Edits to a nanobody directed at a bacterial DUF4286 family protein

The target was a bacterial protein of the DUF4286 family, possibly a single domain of it. The site was a largely helical surface rich in alanine and glycine, with adjoining loops and a strand. No affinity was measured: all structures were computed, and each outcome reflects a prediction about the interface.

Target sequence: MPVIYAVTATVPEALVEAYVAWLLGGHVQAVVAGGAEQAWVTRLGPDQVESRYLFASPEALAAYERDVAPGLRADGVARFVEPHGVTFRRASGPLLGHLP

Starting nanobody: QVQLQESGGGLEQPGGSLRLSCATSGVISSFNKIGWYRQAPGKQRELVATFLSSGSINYADFVEGRFTISRDNAKNTVYLQMNGLRPEDTAVYYCHAWSLTGDGRGYYSYWGQGTQVTVSS

Folding the sequences together gives this model.
């Protein structure tokens, strides 16, 4: 069962462009290297950016969370949480269907 | 430029076996991901199995323990052992390799031309 994993960041508006550049300039690539099949980055509002990932299975997501996520999360904390107060909300669930 | 060449496809009966091979012109251990995808007529391409550089192996749920991915680093070859074949396994099977660029800011994605697997109904 494929799984969607989504991270919604609340980011000061002035920092959104820098946050998106960081996501697209290496971070989402590292998540894909760590087992995600695809990644999307979407601005959901003036201060909200979502990064969304497709994993082939719950096991693939679990392996990513064990082996890769701690280092990537530590980098995001150092760059955005500690200096700027960015917050993250995470959710995951099975992909129940999709169309072209 | 990395090249991937699949072989080992063919026609089988339900319950039969095939072994697919993917010969690569690159060093297998240098890829972040290498493995197998498949595409049946009228369907989207889907993961079958992939090696991660971490040593983890990701299988799609439909594999259900029937397929095993393996590699021989000295031969730069990845294999897919397919047992318990079913008619719904009929598809073109593609080898796929994926790697980050050296600075980690981009990526390379390489696909083979595919090998046909047909399981009679």
């Amino acid at each position: 069962m494929p799984v969607i994993y989504a991270v919604t960041a609340t980011v000061p508006e002035a920092l959104v462009e820098a946050y998106v550049a960081w996501l697209l300039g290496g971070h989402v690539q590292a998540v894909v290297a760590g087992g995600a099949e695809q990644a999307w980055v979407t601005r959901l509002g003036p201060d909200q950016v979502e990064s969304r990932y497709l994993f082939a299975s719950p096991e693939a997501l679990a392996a990513y969370e064990r082996d890769v996520a701690p280092g990537l999360r530590a980098d995001g904390v150092a760059r955005f949480v500690e200096p700027h107060g960015v917050t993250f909300r995470r959710a995951s669930g099975p992909l129940l269907g999709h169309l072209p | 430029q990395v090249q991937l060449q699949e072989s080992g496809g063919g026609l089988e009966q339900p319950g039969g076996s095939l072994r697919l091979s993917c010969a690569t012109s690159g060093v297998i251990s240098s890829f972040n991901k290498i493995g197998w995808y498949r595409q049946a007529p009228g369907k989207q391409r889907e993961l079958v199995a992939t090696f991660l550089s971490s040593g983890s192996i990701n299988y799609a749920d439909f594999v259900e323990g029937r397929f095993t991915i393996s590699r021989d680093n000295a031969k730069n070859t990845v294999y897919l052992q397919m047992n318990g074949l079913r008619p719904e396994d009929t598809a073109v099977y593609y080898c796929h390799a994926w790697s980050l660029t050296g600075d980690g800011r981009g990526y390379y994605s390489y696909w083979g031309q595919g090998t046909q697997v047909t399981v009679s109904s």

Numbering is sequential along each chain, not by an antibody scheme. In the starting model, the binder's CDR3 lay over target Gly25 to Ala33, while CDR1 met Val32, Ala33 and Ala36. CDR2 reached target Gly35, Ala60 and Asp67, and the framework met Glu37 and Met1. This design was the first baseline, the best design so far against which a step was compared. All edited residues belong to the binder.

Step 1. Changing Tyr59 to Gln and Tyr107 to Ser was predicted to weaken binding greatly. Tyr59 in CDR2 had only grazed target Ser57, and Tyr107 in CDR3 target Gln29. The variant could not be placed reliably, which such light contacts did not explain. The baseline stayed.

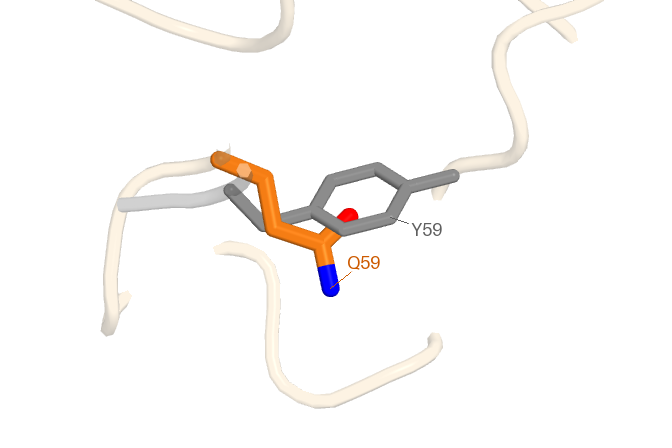
Tyr59 to Gln, with the old side chain gray and the new one orange; target residues, blue in these close-ups, are too distant to be drawn here. Here and below, any dashes link polar atoms that lie close in one sampled model; the discussion ignores those that don't recur across predictions.

Step 2. With Trp98 to Leu and Tyr107 to Ser, computed binding went down sharply, and no dependable complex emerged. Trp98 in CDR3 had rested on target Val32 and Ala33. Leucine may have covered this hydrophobic patch less well, although the Tyr107 edit could also have been responsible.

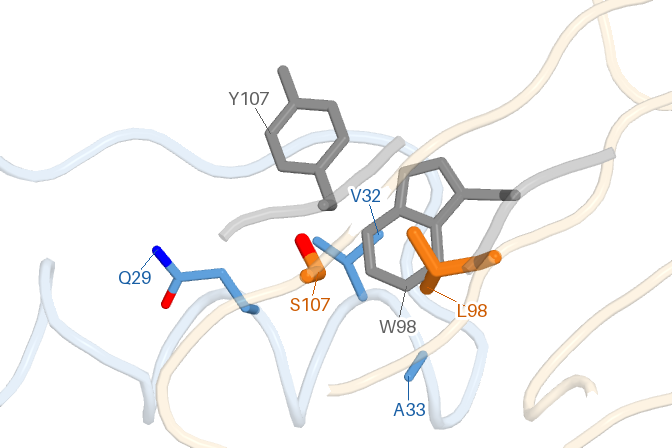
Trp98 to Leu and Tyr107 to Ser, with target Gln29, Val32 and Ala33.

Step 3. Asn32 to Val, Asn58 to Leu and Tyr107 to Thr were together expected to reduce affinity severely. Asn32 in CDR1 had lain against target Ala33, and Asn58 in CDR2 against Ala60. Nonpolar replacements might seem suited to alanines, but they removed hydrogen-bonding amides, and the binding mode became uncertain.

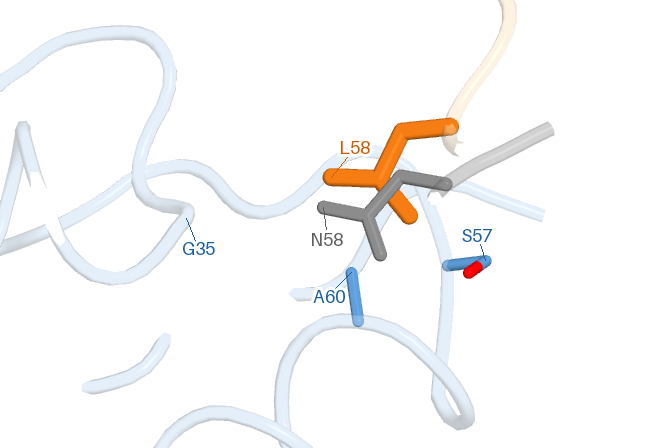
Asn58 to Leu, with target Gly35, Ser57 and Ala60.

Step 4. For Trp98 to Leu with Ser109 to Glu, the predicted effect was strongly negative, leaving no trustworthy arrangement. Ser109 in CDR3 had made no consistent target contact, so losing the ring over target Val32 and Ala33 was the likelier cause.

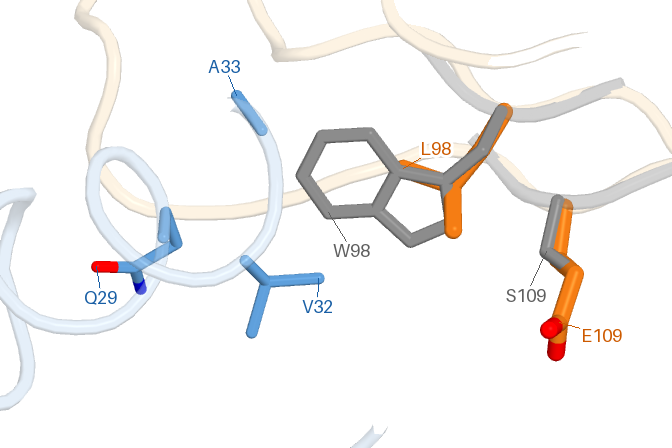
Trp98 to Leu and Ser109 to Glu, with target Gln29, Val32 and Ala33.

Step 5. The CDR3 edits Leu100 to Ser, Gly104 to Asn and Tyr107 to Phe were predicted to be very harmful. Leu100 had covered target Gln29 and Ala33, while Gly104 had skimmed Gly25, Gly26 and Gln29. Small, polar serine plausibly gave up that cover, but no reliable model of the complex remained to show it.

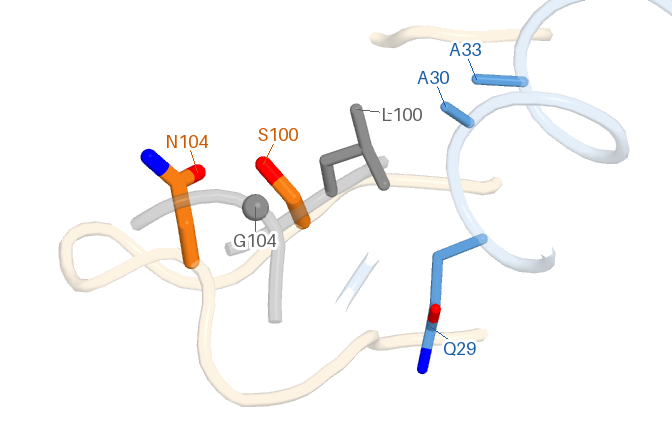
Gly104 to Asn and Leu100 to Ser, with target Gln29, Ala30 and Ala33.

Step 6. Computed binding went down steeply with Leu100 to Ile and Gly104 to Leu, and the binder's position was unresolved. Isoleucine is as hydrophobic as leucine but branches nearer the backbone, which may have fitted target Gln29 and Ala33 poorly. The contribution of Leu104 could not be separated.

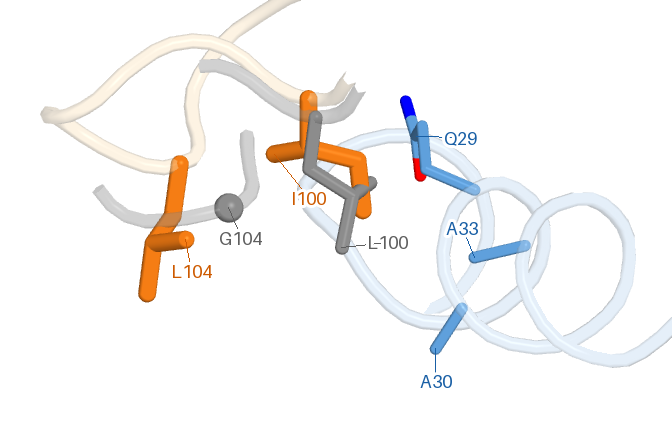
Leu100 to Ile and Gly104 to Leu, with target Gln29, Ala30 and Ala33.

Step 7. Ser54 to Thr with Tyr107 to Arg was predicted to weaken binding markedly. Ser54 in CDR2 had only brushed target Asp67, and threonine kept its hydroxyl. Exchanging a ring for a positive charge beside target Gln29 was the larger chemical change, and perhaps why no convincing complex formed.

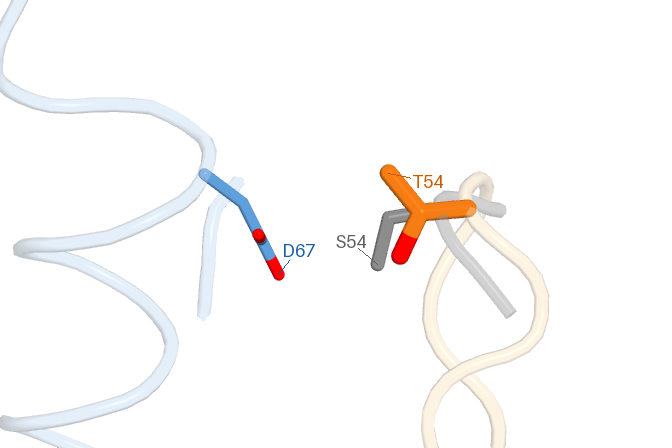
Ser54 to Thr, with target Asp67.

Step 8. Asn32 to Ala and Ser54 to Tyr had a large negative predicted effect, with no settled placement. Alanine offered less surface to target Ala33, and tyrosine may have been too bulky near Asp67.

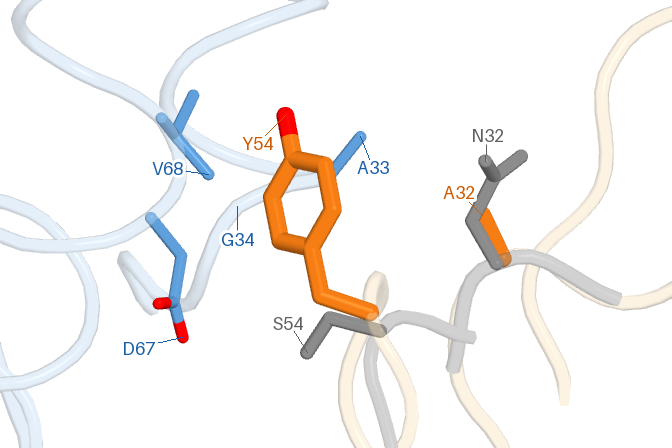
Ser54 to Tyr and Asn32 to Ala, with target Ala33, Gly34, Asp67 and Val68.

Step 9. Combining Ser54 to Ile, Leu100 to Gly and Tyr107 to Lys was expected to reduce affinity greatly. Glycine removed the side chain that had covered target Gln29 and Ala33, and isoleucine put a nonpolar group near acidic Asp67. Any of the edits could have made the complex uncertain.

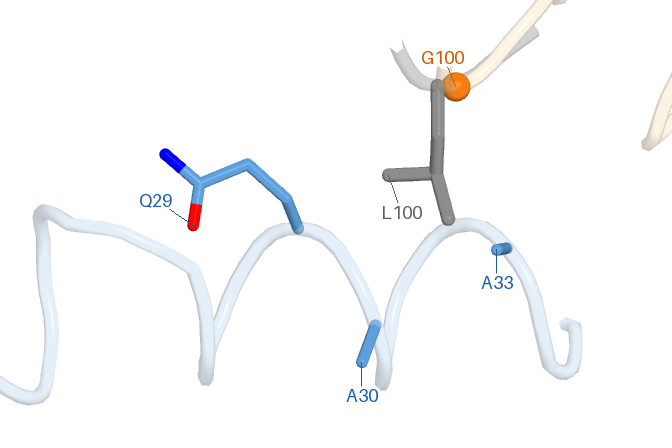
Leu100 to Gly, with target Gln29, Ala30 and Ala33.

Step 10. Asn32 to Trp with Gly104 to Ser was predicted to be highly harmful, giving no credible binding mode. Gly104 had been peripheral, whereas a large indole may not have fitted where Asn32 met target Ala33. The starting design remained the baseline.

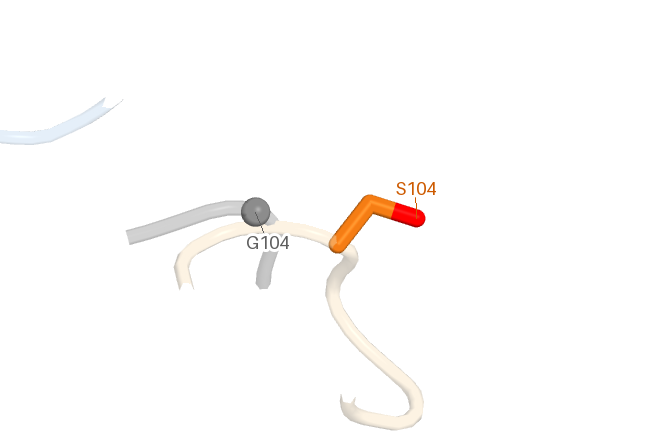
Gly104 to Ser, with no target residue near enough to be drawn.

Step 11. With Tyr59 to Gln and Ser109 to Glu, computed binding went up sharply, and this variant became the baseline. Gln59 grazed target Ala56 as well as Ser57, and Glu109, like the serine, had no consistent contact. Binder Asn58 gained a hydrogen bond to the backbone of target Gly35, so the benefit may have been indirect. Both edits had appeared in steps 1 and 4, which suggested that their partners there, Tyr107 to Ser and Trp98 to Leu, had done the damage.

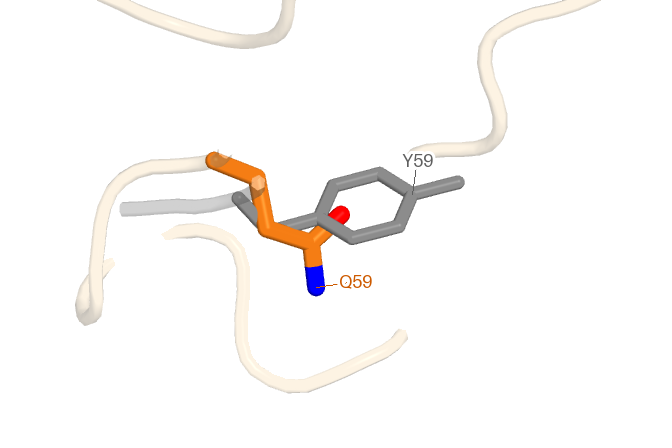
Tyr59 to Gln, with no target residue near enough to be drawn.

Step 12. Leu52 to Met and Arg105 to Leu were predicted to weaken binding greatly, leaving the placement in doubt. Leu52 in CDR2 had sat on target Gly35. Arg105 in CDR3 had lain against Gly25 and hydrogen-bonded to Gln29 through its own backbone. Leucine retained that backbone group, so altered packing or loop shape seemed the likelier cause.

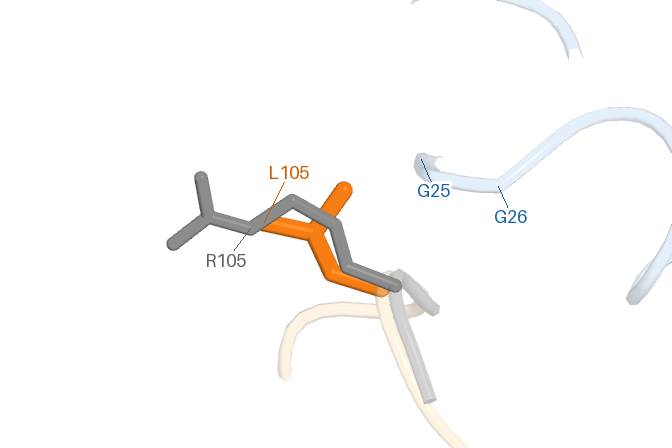
Arg105 to Leu, with target Gly25 and Gly26.

Step 13. The predicted effect of Leu52 to Trp, Ser54 to Arg and Arg105 to Asn was strongly negative. Arg54 might have paired with target Asp67, but no dependable complex supported this. Tryptophan may have crowded target Gly35, and asparagine had less reach toward Gly25.

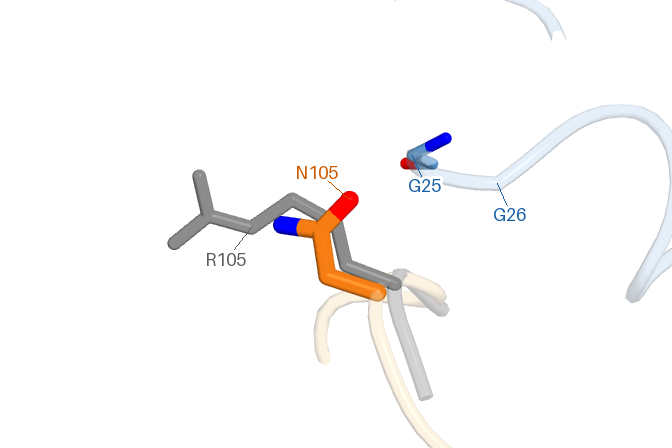
Arg105 to Asn, with target Gly25 and Gly26.

Step 14. Asn32 to Asp, Gly106 to Ser and Tyr107 to Ile were expected to reduce affinity severely, and the binder was not reliably placed. Aspartate brought a charge to nonpolar target Ala33. The other positions had only brushed Gln29, though replacing them could have reshaped CDR3.

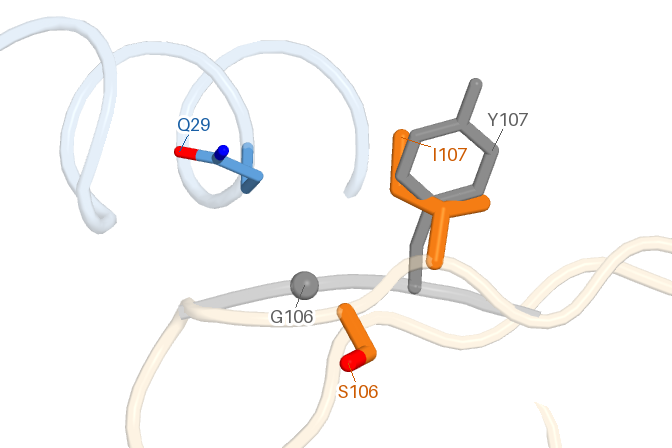
Tyr107 to Ile and Gly106 to Ser, with target Gln29.

Step 15. Computed binding went down heavily with Leu52 to Tyr and Arg105 to Leu, again without a credible complex. The packing on target Gly35 and Gly25 may have been disturbed, but these binder positions always changed together, so neither could be blamed alone.

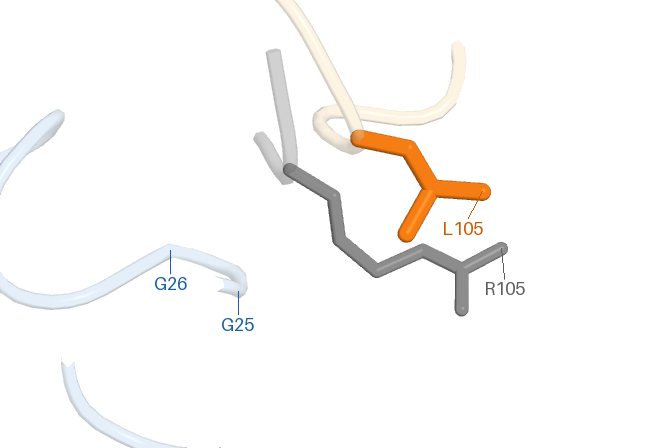
Arg105 to Leu, with target Gly25 and Gly26.

Step 16. Trp98 to Tyr, Leu100 to Met and Gly104 to Gln were predicted to strengthen binding, and all were carried into the baseline. Tyr98 kept the packing on target Val32 and Ala33 and added a hydrogen bond to the Gln29 backbone, as its hydroxyl allows. Flexible Met100 reached Ala30 in addition to Gln29 and Ala33, while Gln104 skimmed only Gly25 and Gly26. Binder Tyr107 now packed against Gln29, and Arg105 lost its backbone hydrogen bond to that residue. Fuller coverage of the helix probably helped, though no edit was isolated.

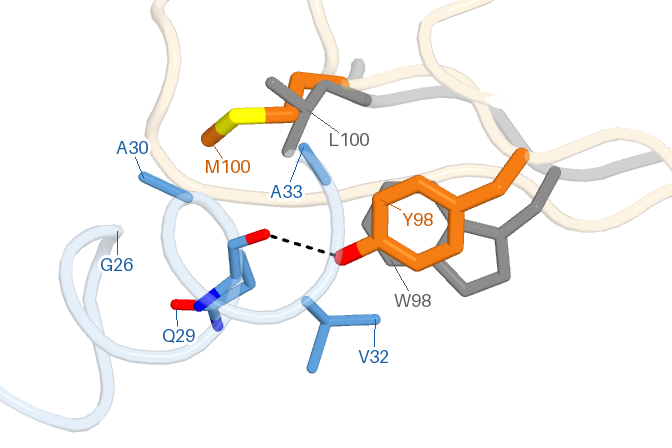
Leu100 to Met and Trp98 to Tyr, with target Gly26, Gln29, Ala30, Val32 and Ala33.

Step 17. Asn32 to Leu with Gln104 to Gly was predicted to be very harmful, and the binding mode became unclear. Gln104 had been marginal to target Gly25 and Gly26, and glycine had served in earlier baselines. Suspicion therefore fell more on replacing Asn32 beside target Ala33.

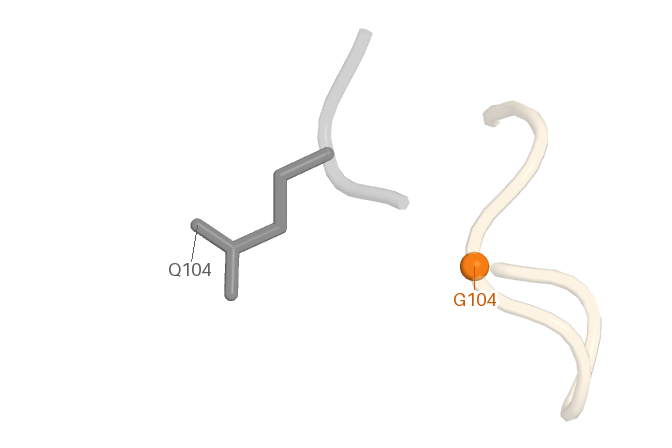
Gln104 to Gly, with no target residue near enough to be drawn.

Step 18. For Tyr98 to Thr with Met100 to Leu, computed binding went down sharply, with no reliable placement. Leucine had been tolerated earlier, which pointed to threonine. It was probably too short both to cover target Val32 and Ala33 and to reach the Gln29 backbone.

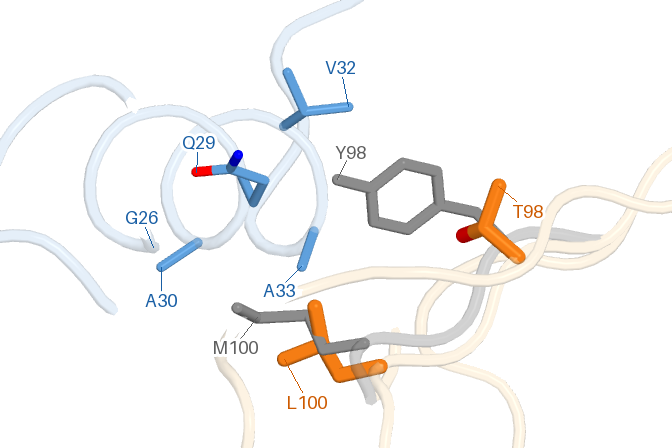
Met100 to Leu and Tyr98 to Thr, with target Gly26, Gln29, Ala30, Val32 and Ala33.

The best design came from step 16 and carried Gln59, Tyr98, Met100, Gln104 and Glu109. Its interface was modelled with confidence, and its predicted binding was far stronger than at the start.

Final nanobody: QVQLQESGGGLEQPGGSLRLSCATSGVISSFNKIGWYRQAPGKQRELVATFLSSGSINQADFVEGRFTISRDNAKNTVYLQMNGLRPEDTAVYYCHAYSMTGDQRGYYEYWGQGTQVTVSS

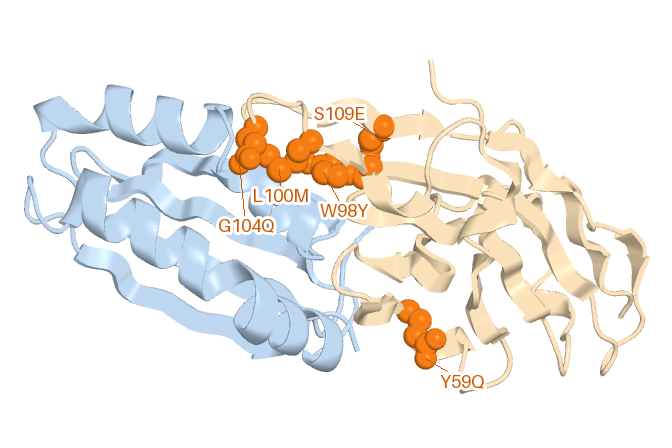
The final complex, with the target pale blue, the binder pale orange and side chains that differ from the start as orange spheres.

The predictions favored close coverage of target Gln29 to Ala33, using an aromatic residue at binder position 98, methionine or leucine at 100, and tyrosine at 107. The best combination had Tyr98 and Met100, with Gln59, Gln104 and Glu109 at the periphery. Hydrogen bonds to the target backbone suited this small-residue surface: binder Lys33 bonded to Val32 and Ala36, Asn58 to Gly35, Asp61 to Met1 and Tyr98 to Gln29. Binder Tyr37 and Ser56 added hydrogen bonds to target Glu37 and Arg66, while Asn32, Leu47 and Leu52 packed against Ala33, Glu37 and Gly35, respectively.

The predictions argued against a nonaromatic residue at 98 and a small or beta-branched one at 100. Every variant that replaced binder Asn32, Leu52, Ser54, Arg105 or Tyr107 also had much weaker predicted binding. Because edits always came in groups, these are cautions rather than proven requirements.